Side-chain replacements in a nanobody designed against the phosphatase YwlE

The target was the bacterial low molecular weight protein-tyrosine-phosphatase YwlE: MNFLFICSKNQWRSPTAERIFGSHIGIHTRSAGTSRNARHSVNHADIEWADLIFVMEHKHKKHLAQYFGNLLSTKTVIVLDISDDYGYMDDELIEILTLSVSPYLPSLEPTT

The starting nanobody, numbered sequentially along its chain, was: QVQLVESGGGLVQAGGSLRLSCAASGFTFSKYPMAWYRQAPGKQRELVAAILTGGFTEYADFVKGRFTISRGNAKNTVYLQMNSLSVEDTAVYYCATLMLSDDLYLTKYWGQGTQVTVSS

Backbone model:
């Protein structure tokens, strides 16, 4: 499954998500930003590639709808509601990303 | 063995309040985040609130200030105070913790759930 993570600048929240979920068996990850100044600005190819799109805030979903409307209408967009208060790979950012995305992850290990 | 047992659910009229509790055992409670999820019939399980190991709290946008998560580490218990309940809050509520290994493998632990039913 292809997961696309979106924040504004693609510096902290979305690259952290890309890294921590990119090691999951059966999951491929990308991250992008909505800002023109982002490290990687989101484009049509990213939206087409994604099976699930995770945005950090509602404003990111609104941006994607404005710029990718028709293409986005075929995609599932999940708003994580994660504030811009964390640095890259911050321990508590990893915790909330894991809690928020976990319902969409396949089980990797059986109960022991 | 990790165990999570929810309580405090029930039937309540719209506008009412409930306080959910989750008793935790079988792990070092203070070292892991705790969360409440909910699942309504025909819907996916969704995060409601989390309390992180550093004490930070995060809430889903649909909570809109109505719910408060807290934890009593001395009692190994996490709470969800739910105020201003509406019919849309009707669901089974699950207490959870997630343990992430050094290799980034996720282990999920859930309680059995407690039913919350909001009547109009």
């Amino acid at each position: 499954m292809n997961f696309l993570f979106i924040c504004s600048k693609n510096q902290w929240r979305s690259p952290t998500a890309e890294r921590i979920f990119g090691s999951h068996i059966g999951i491929h990850t990308r991250s992008a930003g909505t800002s023109r100044n982002a490290r990687h600005s989101v484009n049509h190819a990213d939206i087409e590639w994604a099976d699930l799109i995770f945005v950090m805030e509602h404003k990111h979903k609104k941006h994607l709808a404005q710029y990718f409307g028709n293409l986005l209408s075929t995609k599932t967009v999940i708003v994580l509601d994660i504030s811009d208060d964390y640095g890259y790979m911050d321990d508590e950012l990893i915790e909330i990303l894991t809690l928020s995305v976990s319902p969409y992850l396949p089980s990797l290990e059986p109960t022991t | 063995q990790v165990q999570l047992v929810e309580s405090g659910g029930g039937l309540v009229q719209a506008g009412g309040s409930l306080r959910l509790s989750c008793a935790a055992s079988g792990f070092t409670f203070s070292k892991y985040p705790m969360a409440w999820y909910r699942q309504a019939p025909g819907k996916q399980r969704e995060l409601v609130a989390a309390i992180l190991t550093g004490g930070f709290t995060e809430y889903a946008d649909f909570v809109k200030g109505r719910f408060t998560i807290s934890r009593g580490n001395a009692k190994n218990t996490v709470y969800l105070q739910m105020n201003s309940l509406s019919v849309e809050d009707t669901a089974v509520y699950y207490c959870a913790t997630l343990m992430l290994s050094d290799d980034l493998y996720l282990t999920k632990y859930w309680g059995q759930g407690t039913q919350v039913t909001v009547s109009s």

All structures and outcomes described here were computed, and none rests on a measurement.

The first design carried arginine in place of Pro33, a CDR1 residue that rested against Glu95 and Leu99 on a target helix. Incorporating it was predicted to reduce affinity greatly, and the starting design was retained. No reliable binding pose emerged. A site that suited the compact proline ring probably had no room for a long, charged side chain, even with a glutamate nearby.

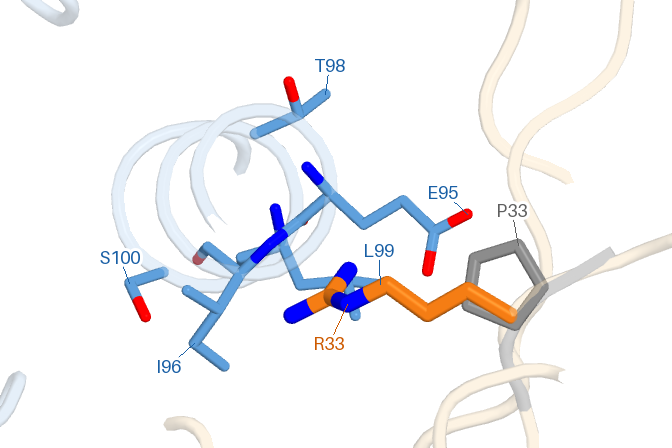
Arginine (orange) in place of Pro33 (gray), superimposed on the earlier pose, with target residues including Glu95 and Leu99 in blue. In every panel, a dashed line is a polar contact in that particular model; only those that persist from model to model count as bonds in the text.

Glutamine was tried in place of Leu104, which lay in CDR3 against the target's Ile20. This left the nanobody a much weaker predicted binder, and it could not be placed on the target with confidence. A polar amide was presumably a poor substitute in a contact between two hydrophobic side chains.

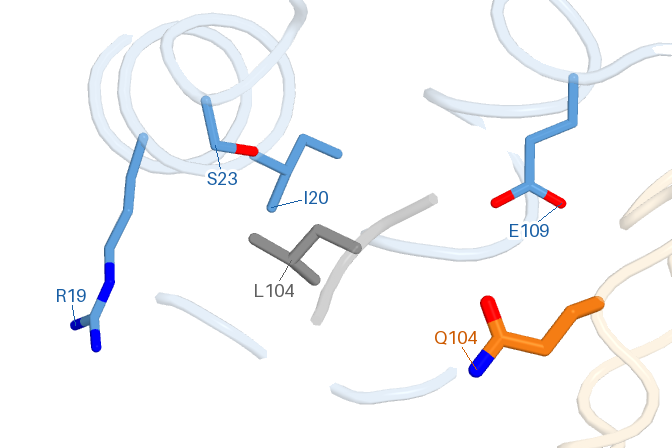
Glutamine in place of Leu104, superimposed on the earlier pose, with target Arg19, Ile20 and Ser23.

In CDR2, tyrosine was put in place of Gly54, whose backbone formed a hydrogen bond with the target's Glu92. Relative to the starting design, the replacement greatly weakened the modelled association. The pose was again uncertain, so it could only be inferred that a rigid aromatic ring fitted badly here.

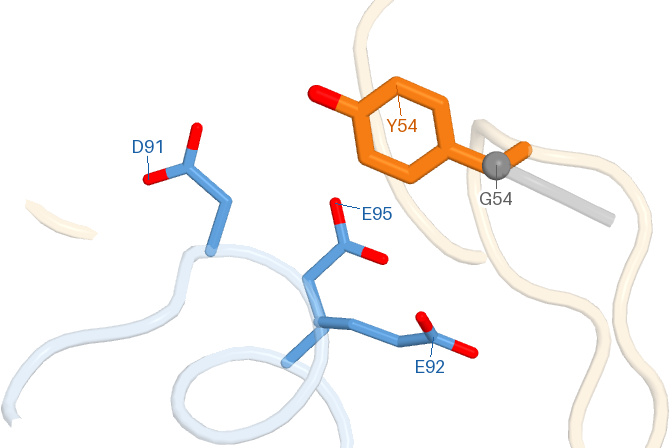
Tyrosine in place of Gly54, with target Asp91, Glu92 and Glu95.

Another design had arginine in place of the same glycine. Predicted binding was roughly preserved, and the replacement was not carried forward. Arg54 lay against the target's Glu92 and formed a salt bridge with it, while the binder's Thr53 lost its packing against target Glu95. The position could thus accept a large but flexible side chain, with the gain and loss perhaps cancelling.

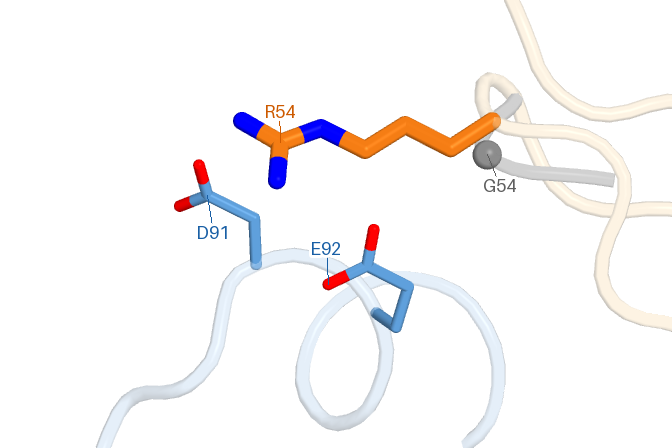
Arginine in place of Gly54, with target Asp91 and Glu92.

Glutamate was introduced in place of Lys108, a CDR3 residue that touched the target's Ser102 and hydrogen-bonded to its backbone. Incorporating it was predicted to boost affinity, and this became the best design so far. Glu108 hydrogen-bonded to Ser102, and the binder's Leu104 gained contact with target Arg19. CDR2 meanwhile lost the packing of Leu52 against target Ile96, and the hydrogen bonds of Gly54 and Glu58 to target Glu92 and Tyr86. A carboxylate may have suited the serine better, although the mixed changes did not fully explain the gain.

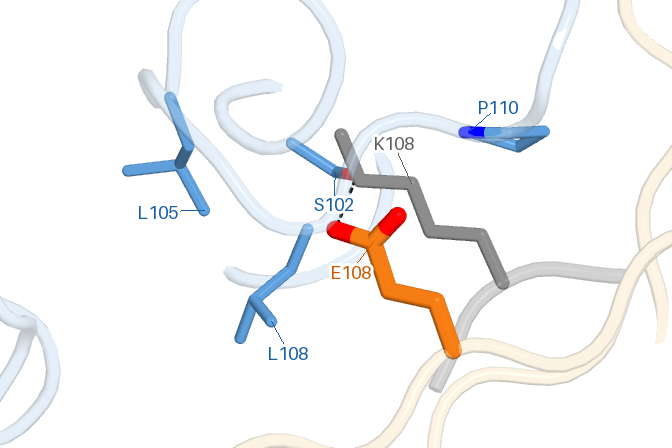
Glutamate in place of Lys108, with target Ser102, Leu105, Leu108 and Pro110.

On this background, histidine was tried in place of Thr53 in CDR2, which pressed against the target's Glu95 and hydrogen-bonded to it through both backbone and side chain. The nanobody was left an about equally good binder in the prediction, and threonine was kept. Histidine reproduced each contact, suggesting that another polar side chain could do the same work.

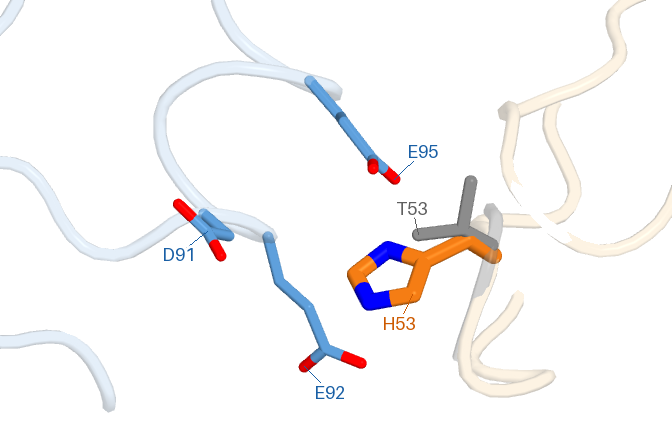
Histidine in place of Thr53, with target Asp91, Glu92 and Glu95.

The next design had arginine in place of Phe56, a CDR2 residue that only grazed the target's Glu92. Relative to the best design so far, this strengthened the predicted association, and it was carried forward with Glu108. On the target, Arg56 formed a salt bridge with Asp85, hydrogen-bonded to that residue's backbone and lay against Tyr86, while its own backbone bonded to Glu92. The binder's Leu52 and Gly54 recovered their lost contacts, and its Leu47 reached target Leu99. A cation probably made better use of this acidic surface than the phenyl ring had.

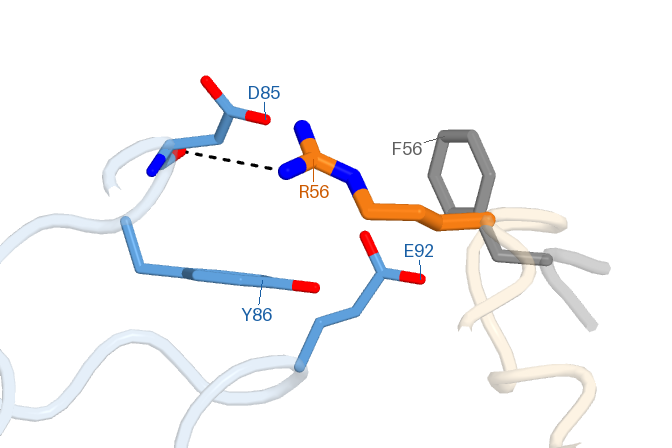
Arginine in place of Phe56, with target Asp85, Tyr86 and Glu92.

Histidine was then put in place of Tyr59 in CDR2, which made marginal contact with the target's Asp81. Computed binding was preserved, and tyrosine remained. His59 had no persistent partner on the target, consistent with a position that contributed little.

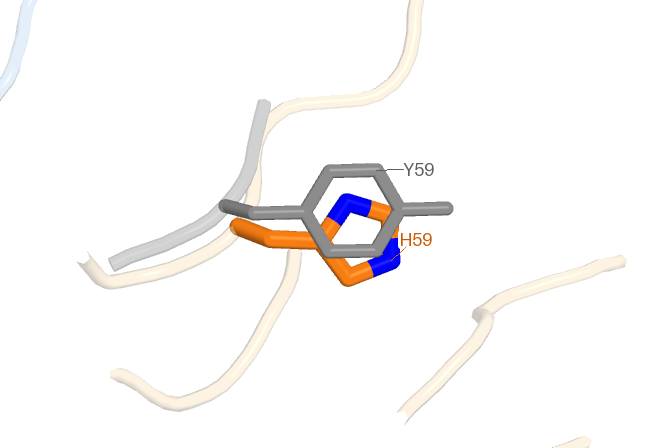
Histidine in place of Tyr59, with no target residue near enough to be shown.

Arginine was introduced in place of Glu58, a CDR2 residue that at this stage hydrogen-bonded to the target's Ser83 and Tyr86 and rested on its Ile96. Incorporating it was predicted to boost affinity greatly, making this the best design so far. Arg58 kept the Ile96 contact and hydrogen-bonded to the backbone of target Leu80 and Asp81, and the pose shifted. In CDR3, Leu100 met target Ile20, while Leu104 regained target Arg19, lost when Arg56 was added, and bonded through its backbone to target Ser23. The binder's Ala35, Tyr37 and Leu47 ceased to pack against target Leu99. A guanidinium group can donate hydrogen bonds to backbone carbonyls, as a carboxylate cannot, and this, together with its charge and the closer engagement of CDR3, probably accounted for the gain.

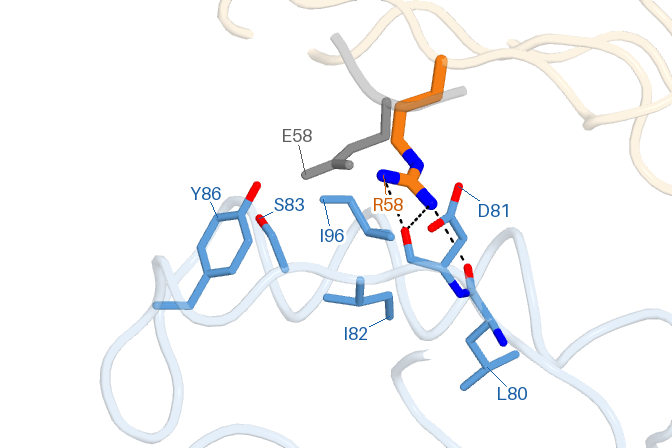
Arginine in place of Glu58, with target Leu80, Asp81, Ser83, Tyr86 and Ile96.

With Arg56, Arg58 and Glu108 retained, serine was tried in place of Leu106, which lay in CDR3 against the target's Thr98. This left the nanobody a weaker predicted binder. Serine scarcely reached Thr98. The binder's Leu100 and Leu104 left target Ile20 for Ile94 and Met89, respectively, and the bond to target Ser23 was lost, although framework Asp61 gained one to target His58. The bulk of Leu106 appeared to help position the surrounding loop.

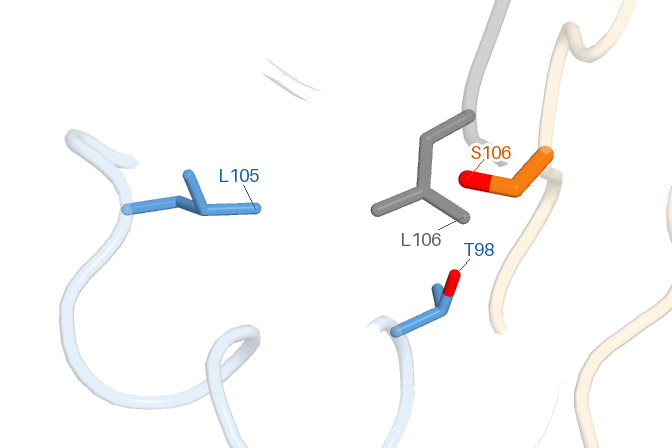
Serine in place of Leu106, with target Thr98 and Leu105.

Isoleucine was put in place of Leu104, which now touched the target's Arg19 and Ile20 and bonded through its backbone to Ser23. Relative to the best design so far, the modelled association weakened. Only the backbone bond survived, and the binder's Leu100 also lost Ile20. Because the two side chains are isomers, shape was a likelier cause than hydrophobicity.

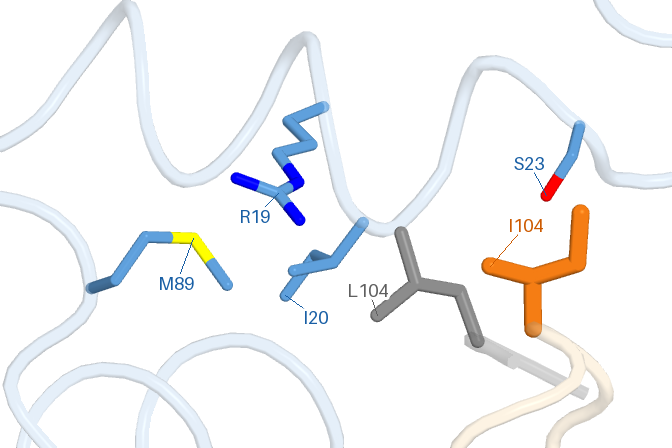
Isoleucine in place of Leu104, with target Arg19, Ile20, Ser23 and Met89.

Asparagine was tried in place of Asp103, a CDR3 residue that only brushed the target's Ser23. Predicted binding under this replacement was preserved, and aspartate was kept. Asparagine made the same slight contact, so the charge here seemed to matter little.

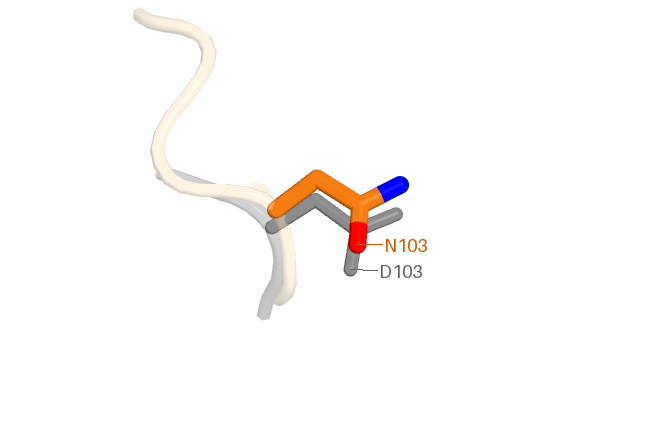
Asparagine in place of Asp103, with no target residue close enough to appear.

Another design carried asparagine in place of Glu108, the CDR3 residue hydrogen-bonded to the target's Ser102. Incorporating it was predicted to reduce affinity. Asparagine also bonded to Ser102, so the contacts did not explain the loss. The advantage of glutamate over both lysine and asparagine might have reflected its negative charge.

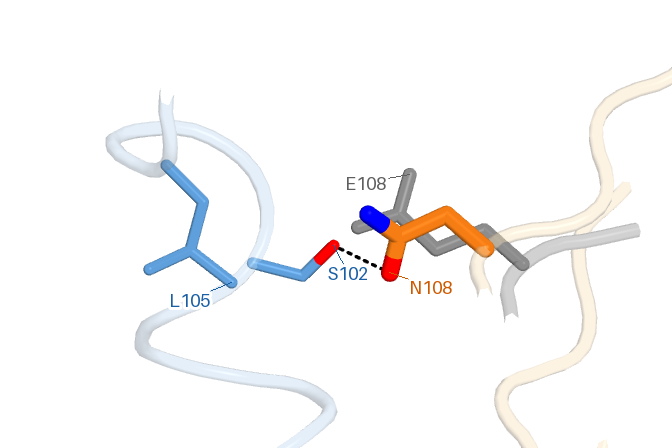
Asparagine in place of Glu108, with target Ser102 and Leu105.

Arginine was next put in place of Thr53, which still packed against and hydrogen-bonded to the target's Glu95. This left an about equally good predicted binder and was not adopted. Arg53 kept the packing and backbone bond, and formed salt bridges with target Asp91 and Glu95. The cost of desolvating and ordering a long side chain may have offset these new pairings.

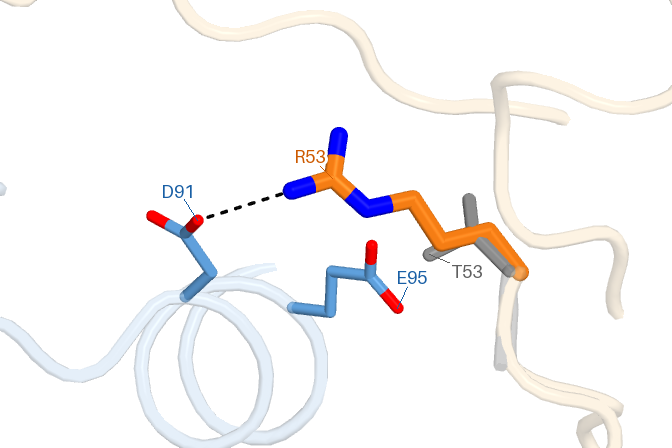
Arginine in place of Thr53, with target Asp91 and Glu95.

Valine was introduced in place of Leu104, at its contact with the target's Arg19, Ile20 and Ser23. Relative to the best design so far, this weakened the computed association. Valine held the backbone bond to Ser23 but packed against neither of the other residues, probably because it was too short.

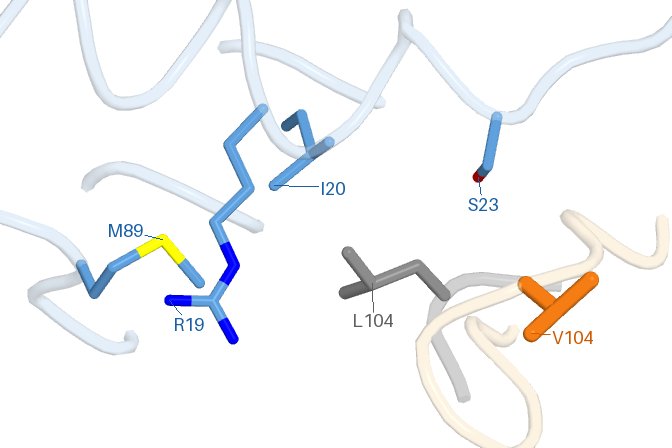
Valine in place of Leu104, with target Arg19, Ile20, Ser23 and Met89.

Valine was also tried in place of Leu100, another CDR3 residue lying against the target's Ile20. Modelled binding was preserved, and leucine was retained. Val100 settled against target Ile94 and Thr98 instead, apparently exchanging one contact for others of similar value.

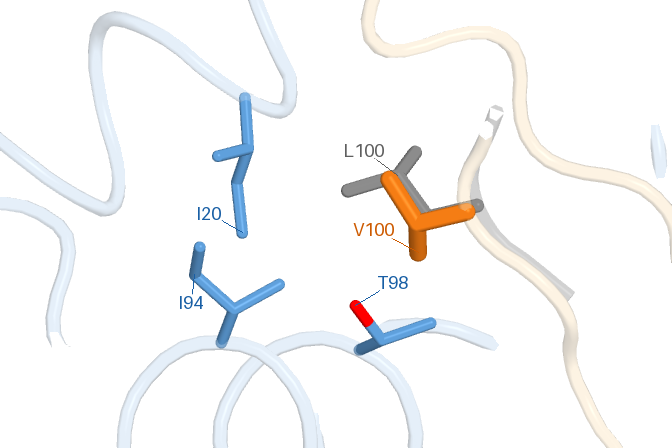
Valine in place of Leu100, with target Ile20, Ile94 and Thr98.

The next design had histidine in place of Leu100, at the same Ile20 contact. Incorporating it was predicted to leave affinity essentially unaltered, and it was not carried forward. On the target, the ring touched Ile20, Phe21 and Thr98 and hydrogen-bonded to Thr98 and the Ile20 backbone. These gains were probably offset along CDR3, where Leu104 and Glu108 lost their bonds to target Ser23 and Ser102, and Leu106 lost its packing against Thr98.

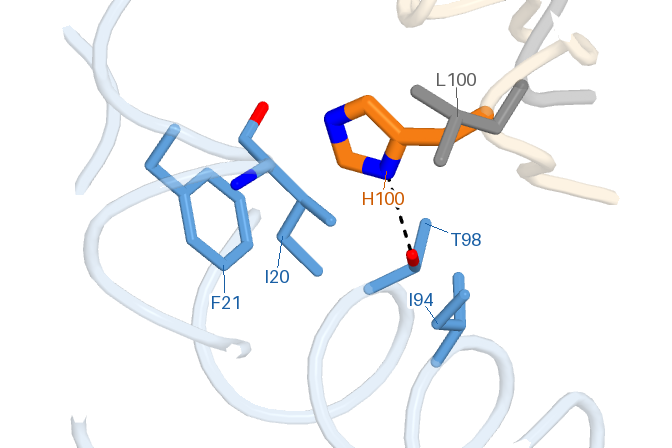
Histidine in place of Leu100, with target Ile20, Phe21, Ile94 and Thr98.

Glutamine in place of Leu104 was examined again, now that the leucine engaged the target's Arg19 and Ser23 as well as Ile20. It left the nanobody a weaker predicted binder. This time a pose was obtained, in which Gln104 kept only the backbone bond to Ser23 and the binder's Leu100 parted from Ile20. The amide again seemed unable to supply leucine's nonpolar packing.

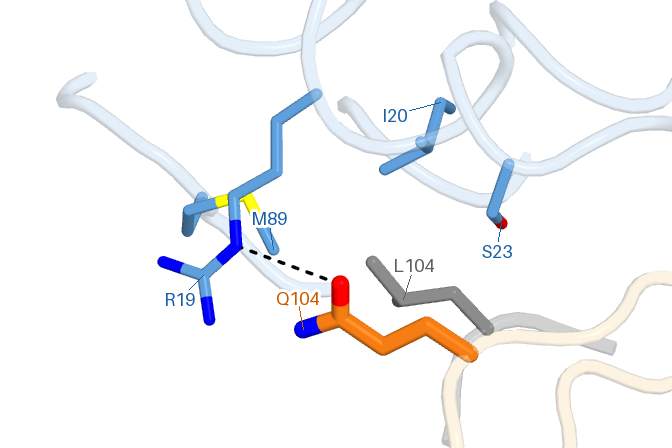
Glutamine in place of Leu104, with target Arg19, Ile20, Ser23 and Met89.

Tryptophan was put in place of Leu104, starting from those same contacts. Predicted binding under this replacement was impaired. The indole covered the target's Arg19 and Ile20 and extended to Met89 and Ile94, but the backbone bond to Ser23 was absent. Its bulk may have displaced the loop at a cost that broader packing did not repay.

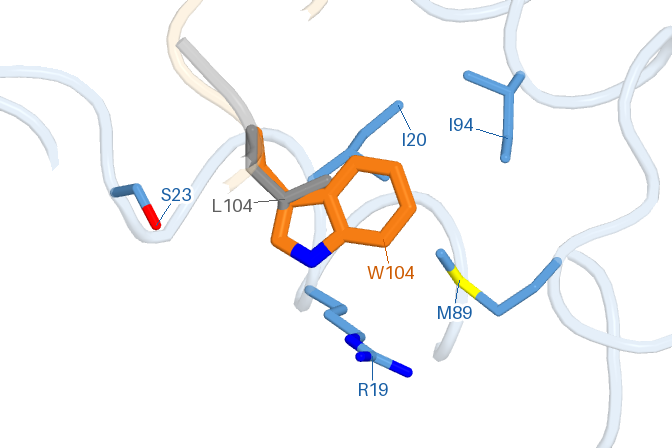
Tryptophan in place of Leu104, with target Arg19, Ile20, Ser23, Met89 and Ile94.

The best design overall combined arginine in place of Phe56, arginine in place of Glu58 and glutamate in place of Lys108, and was predicted to bind far better than the starting nanobody. Its sequence was: QVQLVESGGGLVQAGGSLRLSCAASGFTFSKYPMAWYRQAPGKQRELVAAILTGGRTRYADFVKGRFTISRGNAKNTVYLQMNSLSVEDTAVYYCATLMLSDDLYLTEYWGQGTQVTVSS

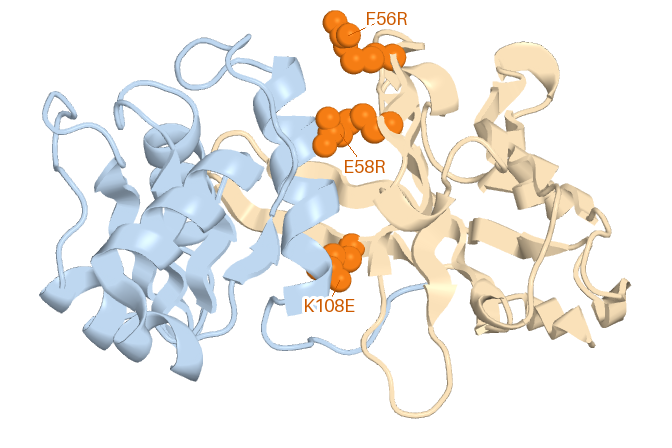
The whole final complex, with the target pale blue, the binder pale orange and the side chains that differ from the start as orange spheres.

Taken together, the predictions favored arginine at two CDR2 positions facing an acidic part of YwlE. In the confidently modelled final complex, Arg58 bonded to the backbone of target Leu80 and Asp81, while Arg56 paired with target Glu92 rather than its earlier partner, Asp85. Along the target helix from Glu92 to Leu99, the binder packed through the nonpolar Pro33, Leu52, Leu98 and Leu106, and framework Tyr37 and Gln44 bonded to the backbone of target Leu99 and Pro103, although of these binder residues only Pro33 and Leu106 were varied. In CDR3, the predictions preferred glutamate at 108, facing target Ser102, and leucine at 104, the only residue tried there that combined packing against target Arg19 and Ile20 with the bond to Ser23.

Binder positions 53, 59, 100 and 103 tolerated the replacements tried, with no clear predicted benefit even where contacts were added. The predictions argued against a long, charged side chain at 33, an aromatic ring at 54, a small polar residue at 106, and polar, beta-branched or much larger residues at 104.